# Design review: an antibody Fv against a Xanthomonas VbhA family antitoxin

The target was an antitoxin VbhA family protein from Xanthomonas.

Target sequence: MNANALHAANSAADDRLPAPKTEDELRERIGELESSIAAGEWEGVTYTPAMRDVLKRYALGEIGWSQLGKEIAAGD

Starting Fv, numbered sequentially along each chain: VH: EVQLQQSGAELVRAGSSVKMSCKASGYTFTKYIMNWVKQRPGQGLEWIGYINPGNGNAKYNEKFKGKTTLTVDKSSSTAYMQLRSLTSEDSAVYFCARPLSWILDGVLRYWGQGTTLTVSS VL: DISMTQGTSSLSARLGDRVTISCRASQDITNNLNWYQQKPDGTVSLLIYYADILRSGVPSRFSGSGSGTDYSLTISTLEQEDIATYFCQQDDSTPYTFGGGTKLEIK

Backbone model:
Amino acid sequence: MNANALHAANSAADDRLPAPKTEDELRERIGELESSIAAGEWEGVTYTPAMRDVLKRYALGEIGWSQLGKEIAAGD
Amino acid sequence: EVQLQQSGAELVRAGSSVKMSCKASGYTFTKYIMNWVKQRPGQGLEWIGYINPGNGNAKYNEKFKGKTTLTVDKSSSTAYMQLRSLTSEDSAVYFCARPLSWILDGVLRYWGQGTTLTVSS
Amino acid sequence: DISMTQGTSSLSARLGDRVTISCRASQDITNNLNWYQQKPDGTVSLLIYYADILRSGVPSRFSGSGSGTDYSLTISTLEQEDIATYFCQQDDSTPYTFGGGTKLEIK
């Protein structure tokens, strides 16, 4: 899934992924985040405890892509 | 394969300091935090804190602030824990542990073998 | 700090038994609950994380369940190699905290 397609899907009200059931599902989600970071889609992403928690909550389905984008943009 | 090799057992006098090590191999050392965990004999586990090897920043369990200092040496891929003003309460096995992923940093996937510290009076 | 309580400190069961170990958190930890096994030689291993995700390489006889404040680890068919102490741990917030452990013995 590319960033543009993911962004368009996340403009809806509830865009959370289901809670992961397997290690493979979770690994795939983390890989997608790593690819987005490597592609420069979120310039300035740092590995502060706060940023890791935001990414963790997304990967676990606790927040959606839209909420992730807001929190990254807030710079917290 | 990911390995965490800890330094050997220590017997030290009360009131002194000790510094123990955790040498990492099989992965990029600066990509993952390093957790430290204490286990007193016959008791449960206590999280001491973690250190980010990329920037050297540490987060401590408040219970261990003032007692512990966490550091890293990136060139040798080694994490260190120093304990100061030792008492018998510090006699324990100390583990280093690396998380499953850089995002799930409290899920302790890889554990060192532990370093036993005995504090004598 | 979030306290973690394992109601049973020691448990005896027979080979082949179904064994369940419980863990309670002092507040909702939203499935941020991990299970560890410590063998008699002191070796610690991750079994399950995020309440019910089995770590790769762990036998399928291990499973996790629960939500909110109440969580369980189940061994469907107890084997000799499962003699160990089992710890739950929350990673919802720092300081990360562990339960007191449940020592499992085979009678």
């Amino acid at each position: 899934m590319n960033a543009n397609a993911l962004h368009a899907a996340n403009s809806a009200a509830d865009d959370r992924l289901p809670a992961p059931k397997t290690e493979d599902e979770l690994r795939e989600r983390i890989g997608e985040l790593e690819s987005s970071i490597a592609a420069g889609e979120w310039e300035g992403v740092t590995y502060t405890p706060a940023m890791r928690d935001v990414l963790k909550r997304y990967a676990l389905g606790e927040i959606g892509w839209s909420q992730l984008g807001k929190e990254i943009a807030a710079g917290d | 394969e990911v390995q965490l090799q800890q330094s050997g057992a220590e017997l030290v006098r009360a009131g002194s300091s000790v510094k123990m090590s955790c040498k990492a191999s099989g992965y990029t050392f600066t990509k993952y935090i390093m957790n430290w965990v204490k286990q007193r004999p016959g008791q449960g586990l206590e999280w001491i804190g973690y250190i980010n090897p990329g920037n050297g920043n540490a987060k401590y369990n408040e219970k261990f602030k003032g007692k512990t200092t966490l550091t890293v040496d990136k060139s040798s891929s080694t994490a260190y824990m120093q304990l100061r003003s030792l008492t018998s309460e510090d006699s324990a096995v100390y583990f280093c542990a690396r998380p499953l992923s850089w995002i799930l940093d409290g899920v302790l996937r890889y554990w060192g073998q532990g370093t036993t510290l005995t504090v004598s009076s | 700090d979030i306290s973690m309580t394992q109601g049973t400190s020691s448990l005896s069961a027979r080979l082949g038994d179904r064994v369940t170990i419980s863990c309670r958190a002092s507040q909702d930890i939203t499935n941020n609950l991990n299970w560890y096994q410590q063998k008699p030689d002191g070796t610690v291993s991750l079994l399950i994380y995020y309440a019910d995700i089995l770590r790769s390489g762990v036998p399928s006889r291990f499973s996790g369940s629960g939500s909110g404040t109440d969580y369980s680890l189940t061994i469907s068919t107890l084997e000799q190699e499962d003699i160990a102490t089992y710890f739950c741990q929350q990673d919802d917030s720092t300081p990360y905290t562990f339960g007191g452990g449940t020592k499992l013995e085979i009678k």

All structures and binding changes were computed rather than measured, and reflect how favorable each variant's interface was predicted to be.

## 1. Light Leu54→Val

Predicted binding by the light Leu54→Val mutant resembled that of the running best, at this point the starting design, which was retained. Leucine at this CDR-L2 position only grazed target Glu23, and the shorter valine did the same, suggesting that the side chain contributed little. Elsewhere, heavy Trp102 gained a backbone hydrogen bond to target Arg52 without evident benefit.

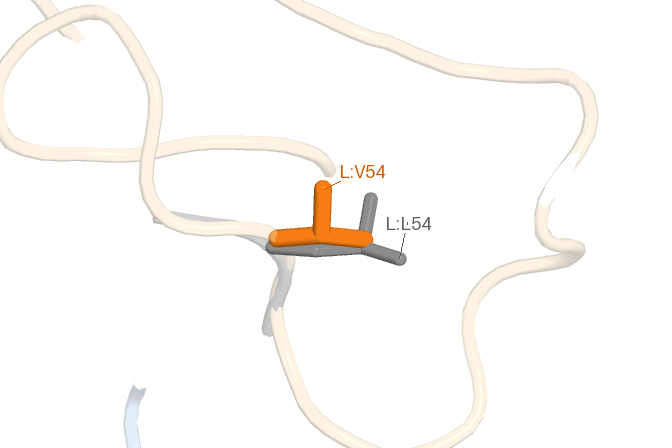
Light Leu54→Val is shown with the old side chain gray and the new one orange; target residues, blue in the close-ups, are too distant to be drawn here. These views use one predicted model apiece and draw its polar contacts as dashes; only those that persist from model to model count as bonds in the text.

## 2. Light Tyr50→Gln

Light Tyr50→Gln appeared inconsequential for predicted binding and was not kept. The CDR-L2 tyrosine had rested against target Leu60 and hydrogen-bonded to target Glu62. Glutamine preserved only the packing, and light Asp91 also lost its salt bridge with target Lys56. Neither polar contact seemed essential in this setting.

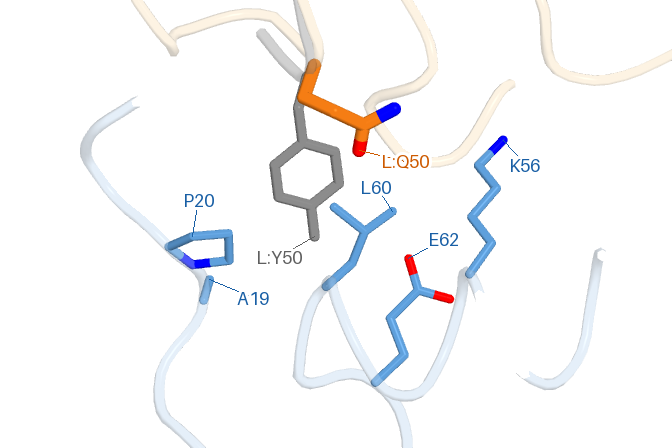
Light Tyr50→Gln is shown with target Ala19, Pro20, Lys56, Leu60 and Glu62.

## 3. Heavy Asn52→Leu and light Ile53→Tyr

The mutant combining heavy Asn52→Leu and light Ile53→Tyr was set against the running best, and its predicted binding was found to be far inferior. Heavy Asn52 in CDR-H2 had made marginal contact with target Arg52, while light Ile53 in CDR-L2 had lain against target Pro20, Thr22 and Glu23. The mutant could not be placed reliably on the target and was dropped. A bulky tyrosine may have crowded that stretch, but neither replacement was tested alone.

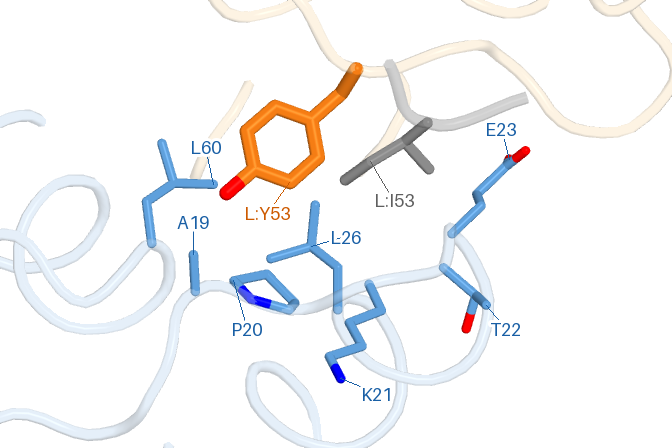
Light Ile53→Tyr is shown with nearby target residues, including Pro20, Thr22 and Glu23.

## 4. Heavy Tyr50→Leu

Versus the running best, heavy Tyr50→Leu was predicted to bind far worse, so tyrosine stayed. This CDR-H2 residue had only brushed target Pro49, and the mutant's binding position was uncertain. So slight a contact did not explain the loss. The aromatic ring may instead have supported the neighboring binding loops in a way leucine could not.

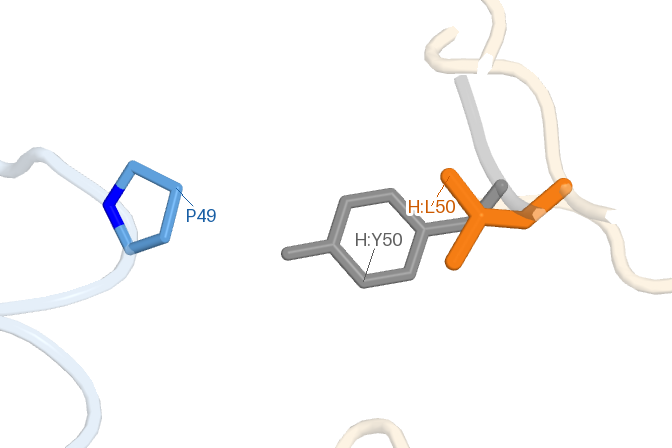
Heavy Tyr50→Leu is shown with target Pro49.

## 5. Heavy Leu100→Glu

Predicted binding by the heavy Leu100→Glu mutant surpassed that of the running best, and the replacement was carried forward. Leucine in CDR-H3 had scarcely reached target Glu23. Glutamate formed a salt bridge with target Arg27, which presumably outweighed the repulsion from nearby Glu23.

Contacts along the loop also shifted. Heavy Trp102 exchanged its hydrogen bond to target Glu34 for a backbone one, heavy Ile103 gained a backbone hydrogen bond to the same residue and contact with target Leu33, and heavy Leu104 left target Leu60.

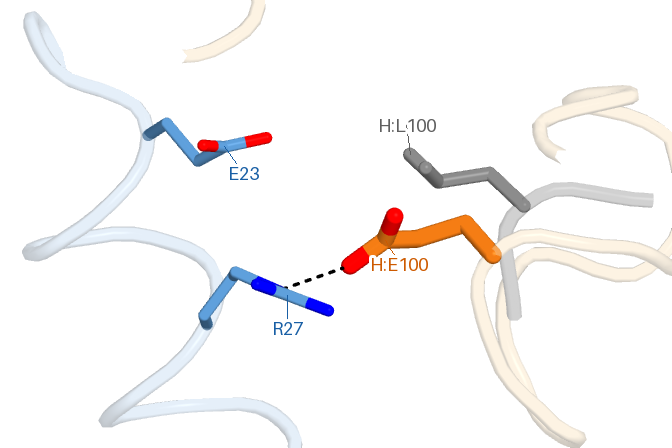
Heavy Leu100→Glu is shown with target Glu23 and Arg27.

## 6. Heavy Arg109→Ala

Heavy Arg109→Ala appeared beneficial to predicted binding and joined heavy Glu100 in the running best. The CDR-H3 arginine had formed a salt bridge with target Glu23, but had also held its positive charge near target Arg27. Alanine made no lasting contact, so relief of that repulsion may have been worth more than the lost bridge.

Indirect changes could also have helped. Heavy Lys31 gained a salt bridge with target Glu34, and light Asn32 a hydrogen bond to target Glu62, while heavy Trp102 traded packing against target Arg52 for target Ile30.

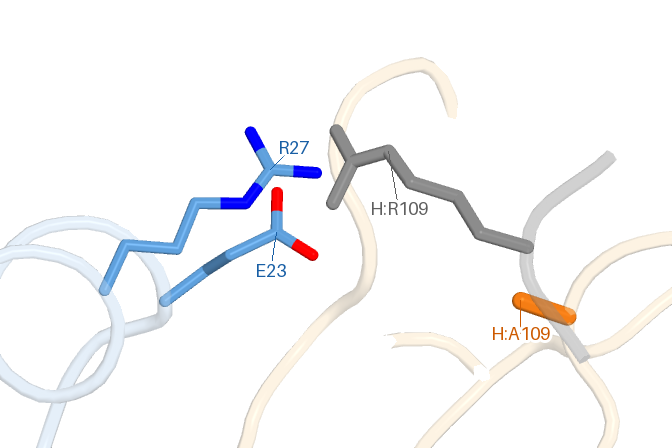
Heavy Arg109→Ala is shown with target Glu23 and Arg27.

## 7. Heavy Asp105→Thr and light Ile53→Leu

When heavy Asp105→Thr with light Ile53→Leu was set against the running best, its computed binding was far inferior, and neither replacement was kept. Heavy Asp105 in CDR-H3 had packed and formed a salt bridge with target Arg52, which the neutral threonine hardly reached. Light Leu53 retained target Pro20 and Thr22 but exchanged Glu23 for Lys21. The lost charge pair was a plausible cause, although the two effects could not be separated.

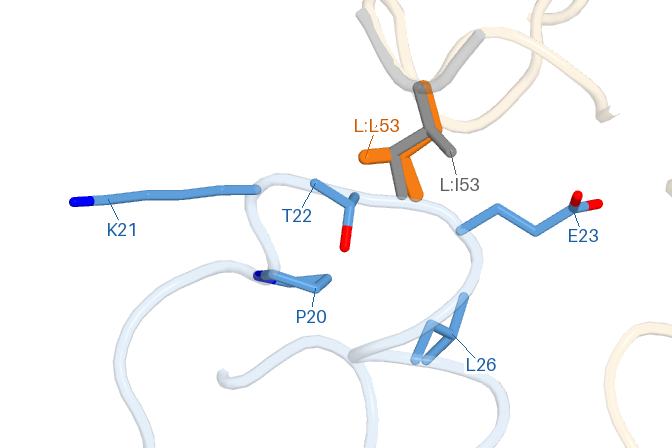
Light Ile53→Leu is shown with target Pro20, Lys21, Thr22, Glu23 and Leu26.

## 8. Heavy Asp105→Met

Versus the running best, heavy Asp105→Met was predicted to bind far worse and was set aside. Methionine still lay against target Arg52 but could not pair with its charge. Heavy Trp102 moved its packing from target Ile30 to Arg52, and heavy Ile103 reached target Leu33. In this background, such packing apparently did not compensate for the salt bridge.

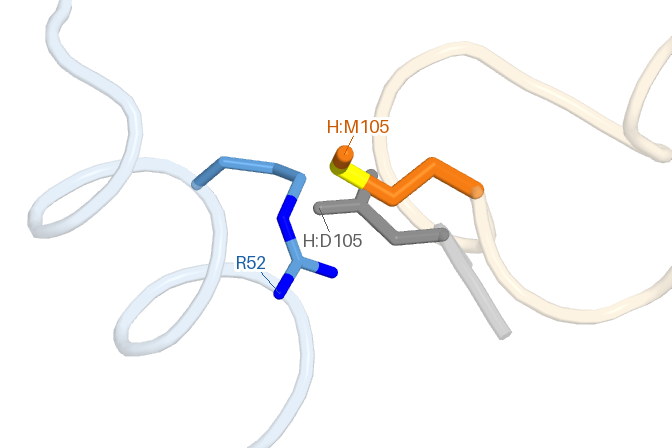
Heavy Asp105→Met is shown with target Arg52.

## 9. Light Ile53→Met and light Arg55→Tyr

Modelled binding by the mutant carrying light Ile53→Met and Arg55→Tyr trailed that of the running best by a wide margin, and both replacements were dropped. In CDR-L2, the isoleucine had fitted against target Pro20, Thr22 and Glu23, while the arginine only skimmed Glu23. No dependable bound arrangement emerged for the mutant, leaving both its contacts and the responsible replacement unknown.

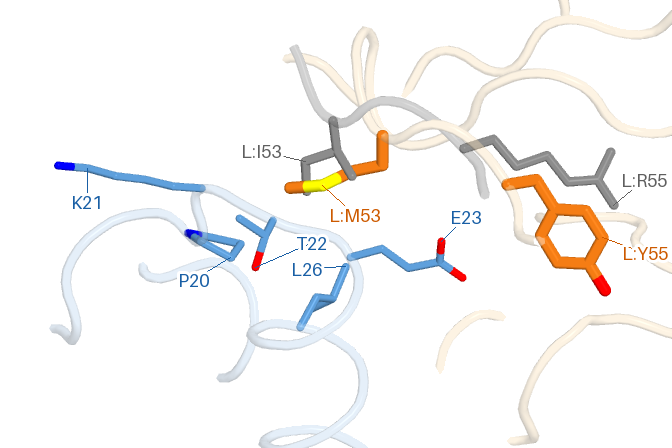
Light Ile53→Met and Arg55→Tyr are shown with target Pro20, Lys21, Thr22, Glu23 and Leu26.

## 10. Light Tyr96→Trp

Light Tyr96→Trp appeared to make little difference to predicted binding and was not adopted. Neither aromatic residue at this CDR-L3 position held a persistent target contact, which probably explained the tolerance of a larger ring. Heavy Ser101 gained contact with target Ile30 to no clear effect.

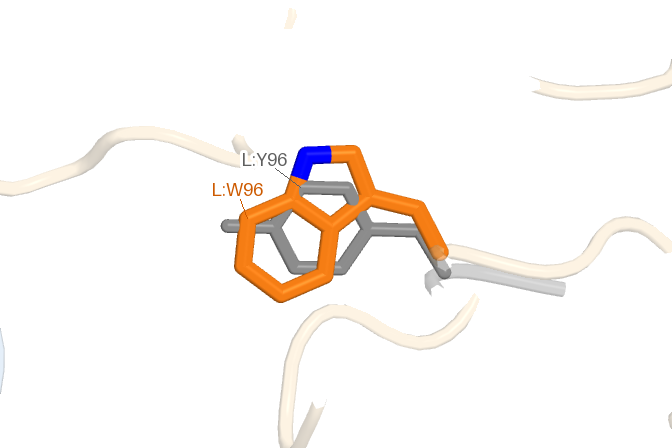
Light Tyr96→Trp is shown with no target residue near enough to draw.

## 11. Light Thr30→Arg

The light Thr30→Arg mutant was set against the running best, and its predicted binding was essentially indistinguishable, so threonine stayed. Threonine in CDR-L1 had only grazed target Glu62. The longer arginine formed a salt bridge with it, but light Asn32 lost its hydrogen bond to the same glutamate. One polar contact may simply have substituted for another.

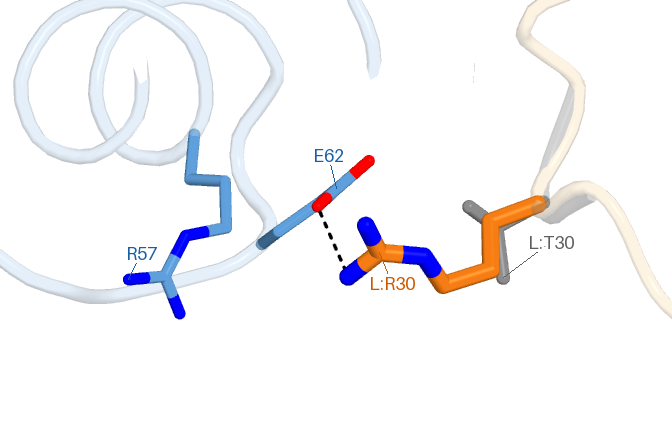
Light Thr30→Arg is shown with target Arg57 and Glu62.

## 12. Heavy Ile103→Thr and heavy Asp105→Ser

Versus the running best, heavy Ile103→Thr with Asp105→Ser was predicted to bind far worse, and this CDR-H3 pair was discarded. Threonine kept isoleucine's contacts with target Ile30, Leu55 and Lys56 and added hydrogen bonding to Glu34. Serine remained against target Arg52 without the salt bridge, and heavy Lys31 lost its bridge to target Glu34. The lost charge pairs or a hydroxyl beside a hydrophobic patch could each have contributed.

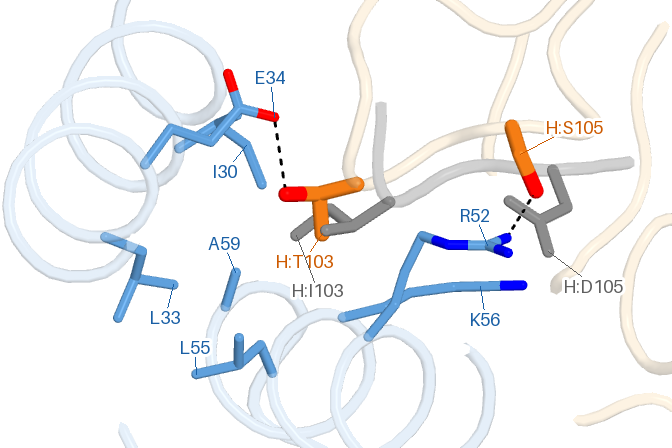
Heavy Ile103→Thr and Asp105→Ser are shown with target residues including Ile30, Glu34, Arg52, Leu55 and Lys56.

## 13. Light Leu54→Val

Predicted binding by the light Leu54→Val mutant resembled that of the running best, which now contained heavy Glu100 and Ala109. As before, either side chain made only glancing contact with target Glu23, and this time nothing changed elsewhere. Leucine was retained.

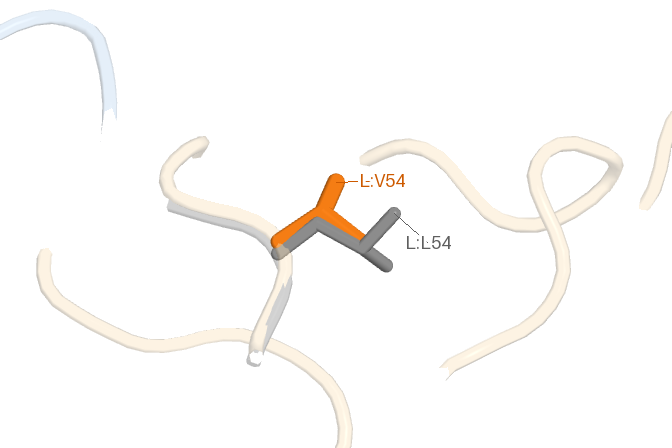
Light Leu54→Val is shown with no target residue within drawing range.

## 14. Heavy Ile33→Pro

Heavy Ile33→Pro appeared detrimental to predicted binding and was not kept. The CDR-H1 isoleucine had lightly touched target Arg52, whereas proline made no stable contact. Heavy Lys31 lost its salt bridge with target Glu34, and heavy Trp102 its packing against target Ile30 and Glu34, although adjacent CDR-H3 residues gained packing. Proline restricts the backbone and may have disturbed both loops.

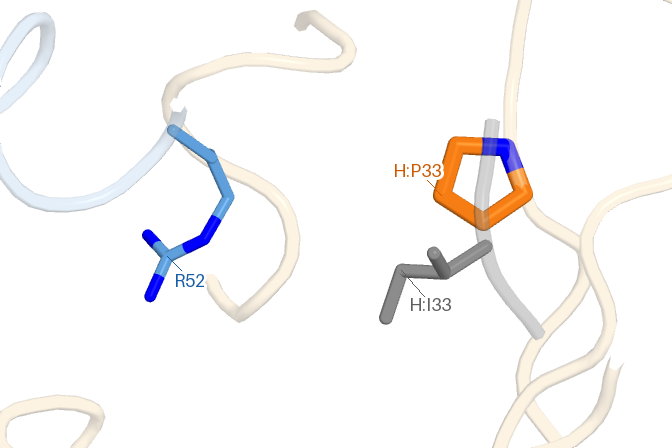
Heavy Ile33→Pro is shown with target Arg52.

## 15. Heavy Asp105→Ser

Set against the running best, the heavy Asp105→Ser mutant showed far inferior predicted binding and was rejected. Serine touched target Arg52 but lacked the charge for aspartate's salt bridge. Heavy Lys31 again lost its bridge to target Glu34, and heavy Trp102 some of its packing. New hydrogen bonds from heavy Tyr50 and Trp102 evidently did not compensate. Since serine alone produced a large loss, mutant 12 could not establish any harm from heavy Thr103.

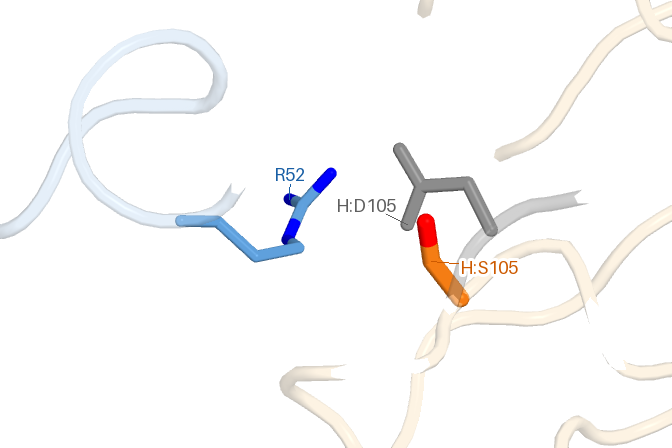
Heavy Asp105→Ser is shown with target Arg52.

## 16. Light Thr30→Ser

Versus the running best, light Thr30→Ser was predicted to bind about equally well and was not carried forward. Both small hydroxyl side chains sat at the limit of contact with target Glu62. Together with the arginine mutant, this suggested a tolerant position at the rim of the interface.

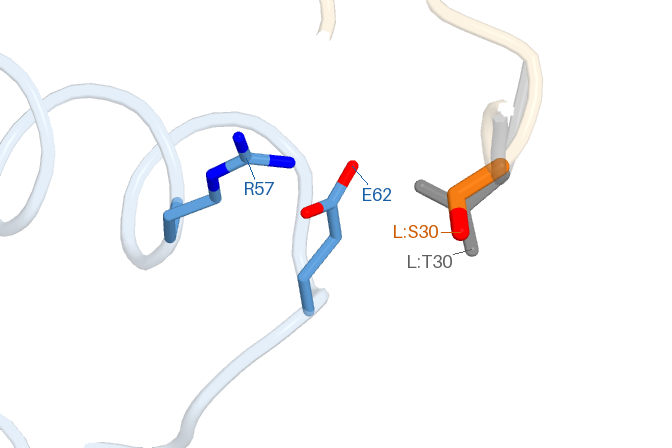
Light Thr30→Ser is shown with target Arg57 and Glu62.

## 17. Heavy Asp105→Met and light Asn32→His

Predicted binding by the mutant combining heavy Asp105→Met and light Asn32→His surpassed that of the running best, and both replacements were kept. Histidine in CDR-L1 preserved asparagine's hydrogen bonds to target Lys56 and Glu62 and added packing against both. Methionine gave up the salt bridge but lay against target Pro49 as well as Arg52. Heavy Tyr50 also settled against target Pro49, and light Tyr50 gained a hydrogen bond to target Glu62 while leaving Pro20.

Only light His32 distinguished this design from mutant 8, so it made the difference when heavy Met105 was present, perhaps because its ring offered both polar groups and packing surface. It was never tested with heavy Asp105, leaving open whether methionine helped or was merely tolerated.

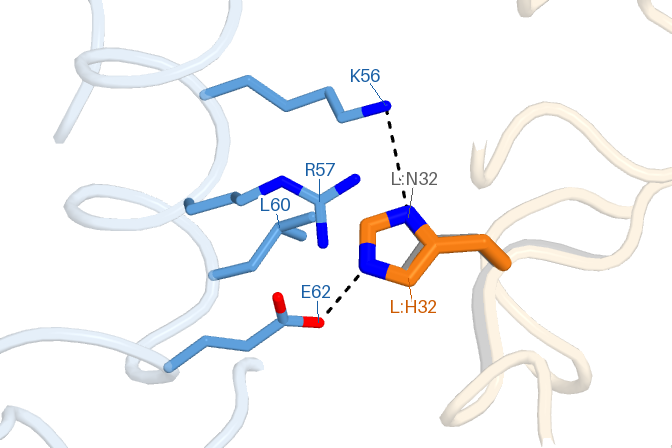
Light Asn32→His is shown with target Lys56, Arg57, Leu60 and Glu62.

## The final design and what the target wants

Mutant 17 was the best design overall, with far better predicted binding than the start and a confidently modelled interface. It carried heavy Leu100→Glu, Asp105→Met and Arg109→Ala, together with light Asn32→His.

Final sequence: VH: EVQLQQSGAELVRAGSSVKMSCKASGYTFTKYIMNWVKQRPGQGLEWIGYINPGNGNAKYNEKFKGKTTLTVDKSSSTAYMQLRSLTSEDSAVYFCARPESWILMGVLAYWGQGTTLTVSS VL: DISMTQGTSSLSARLGDRVTISCRASQDITNHLNWYQQKPDGTVSLLIYYADILRSGVPSRFSGSGSGTDYSLTISTLEQEDIATYFCQQDDSTPYTFGGGTKLEIK

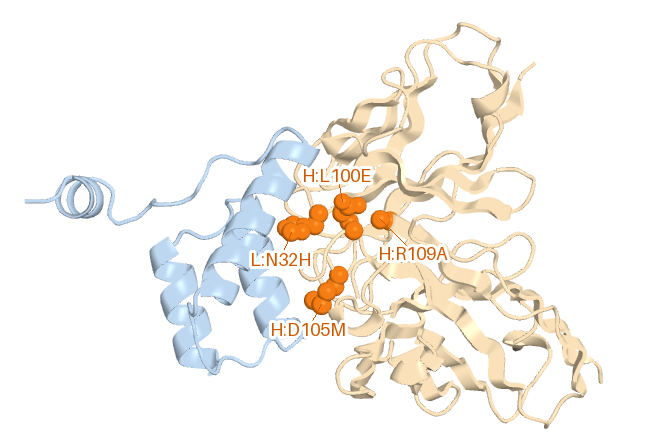
The whole final complex is shown with the target pale blue, the binder pale orange and the side chains that differ from the start as orange spheres.

The predictions favored a hydrophobic CDR-H3 core, with heavy Trp102, Ile103 and Leu104 covering the target helices around Ile30, Ile37, Leu55 and Lys56. Complementary charges surrounded it. Near target Arg27, an acid at heavy 100 and a small neutral residue at heavy 109 were preferred. Heavy Lys31 paired with target Glu34, and light Asp91 and Asp92 with target Lys56 and Arg57, although these binder positions were never varied. Light Tyr49 and Ser56 supplied hydrogen bonds to target Glu23.

At light 32, the favored side chain was histidine, which both packed and hydrogen-bonded. Opposite target Arg52, heavy 105 did well as aspartate, or as methionine when accompanied by that histidine. Every mutant that neutralized this position without it fared far worse.

The predictions also favored keeping tyrosine at heavy 50 and avoiding proline at heavy 33 and arginine at heavy 109. Retaining light Ile53 seemed prudent, though it was replaced only in double mutants. Light 30, 50, 54 and 96 tolerated the replacements tried but offered no predicted gain.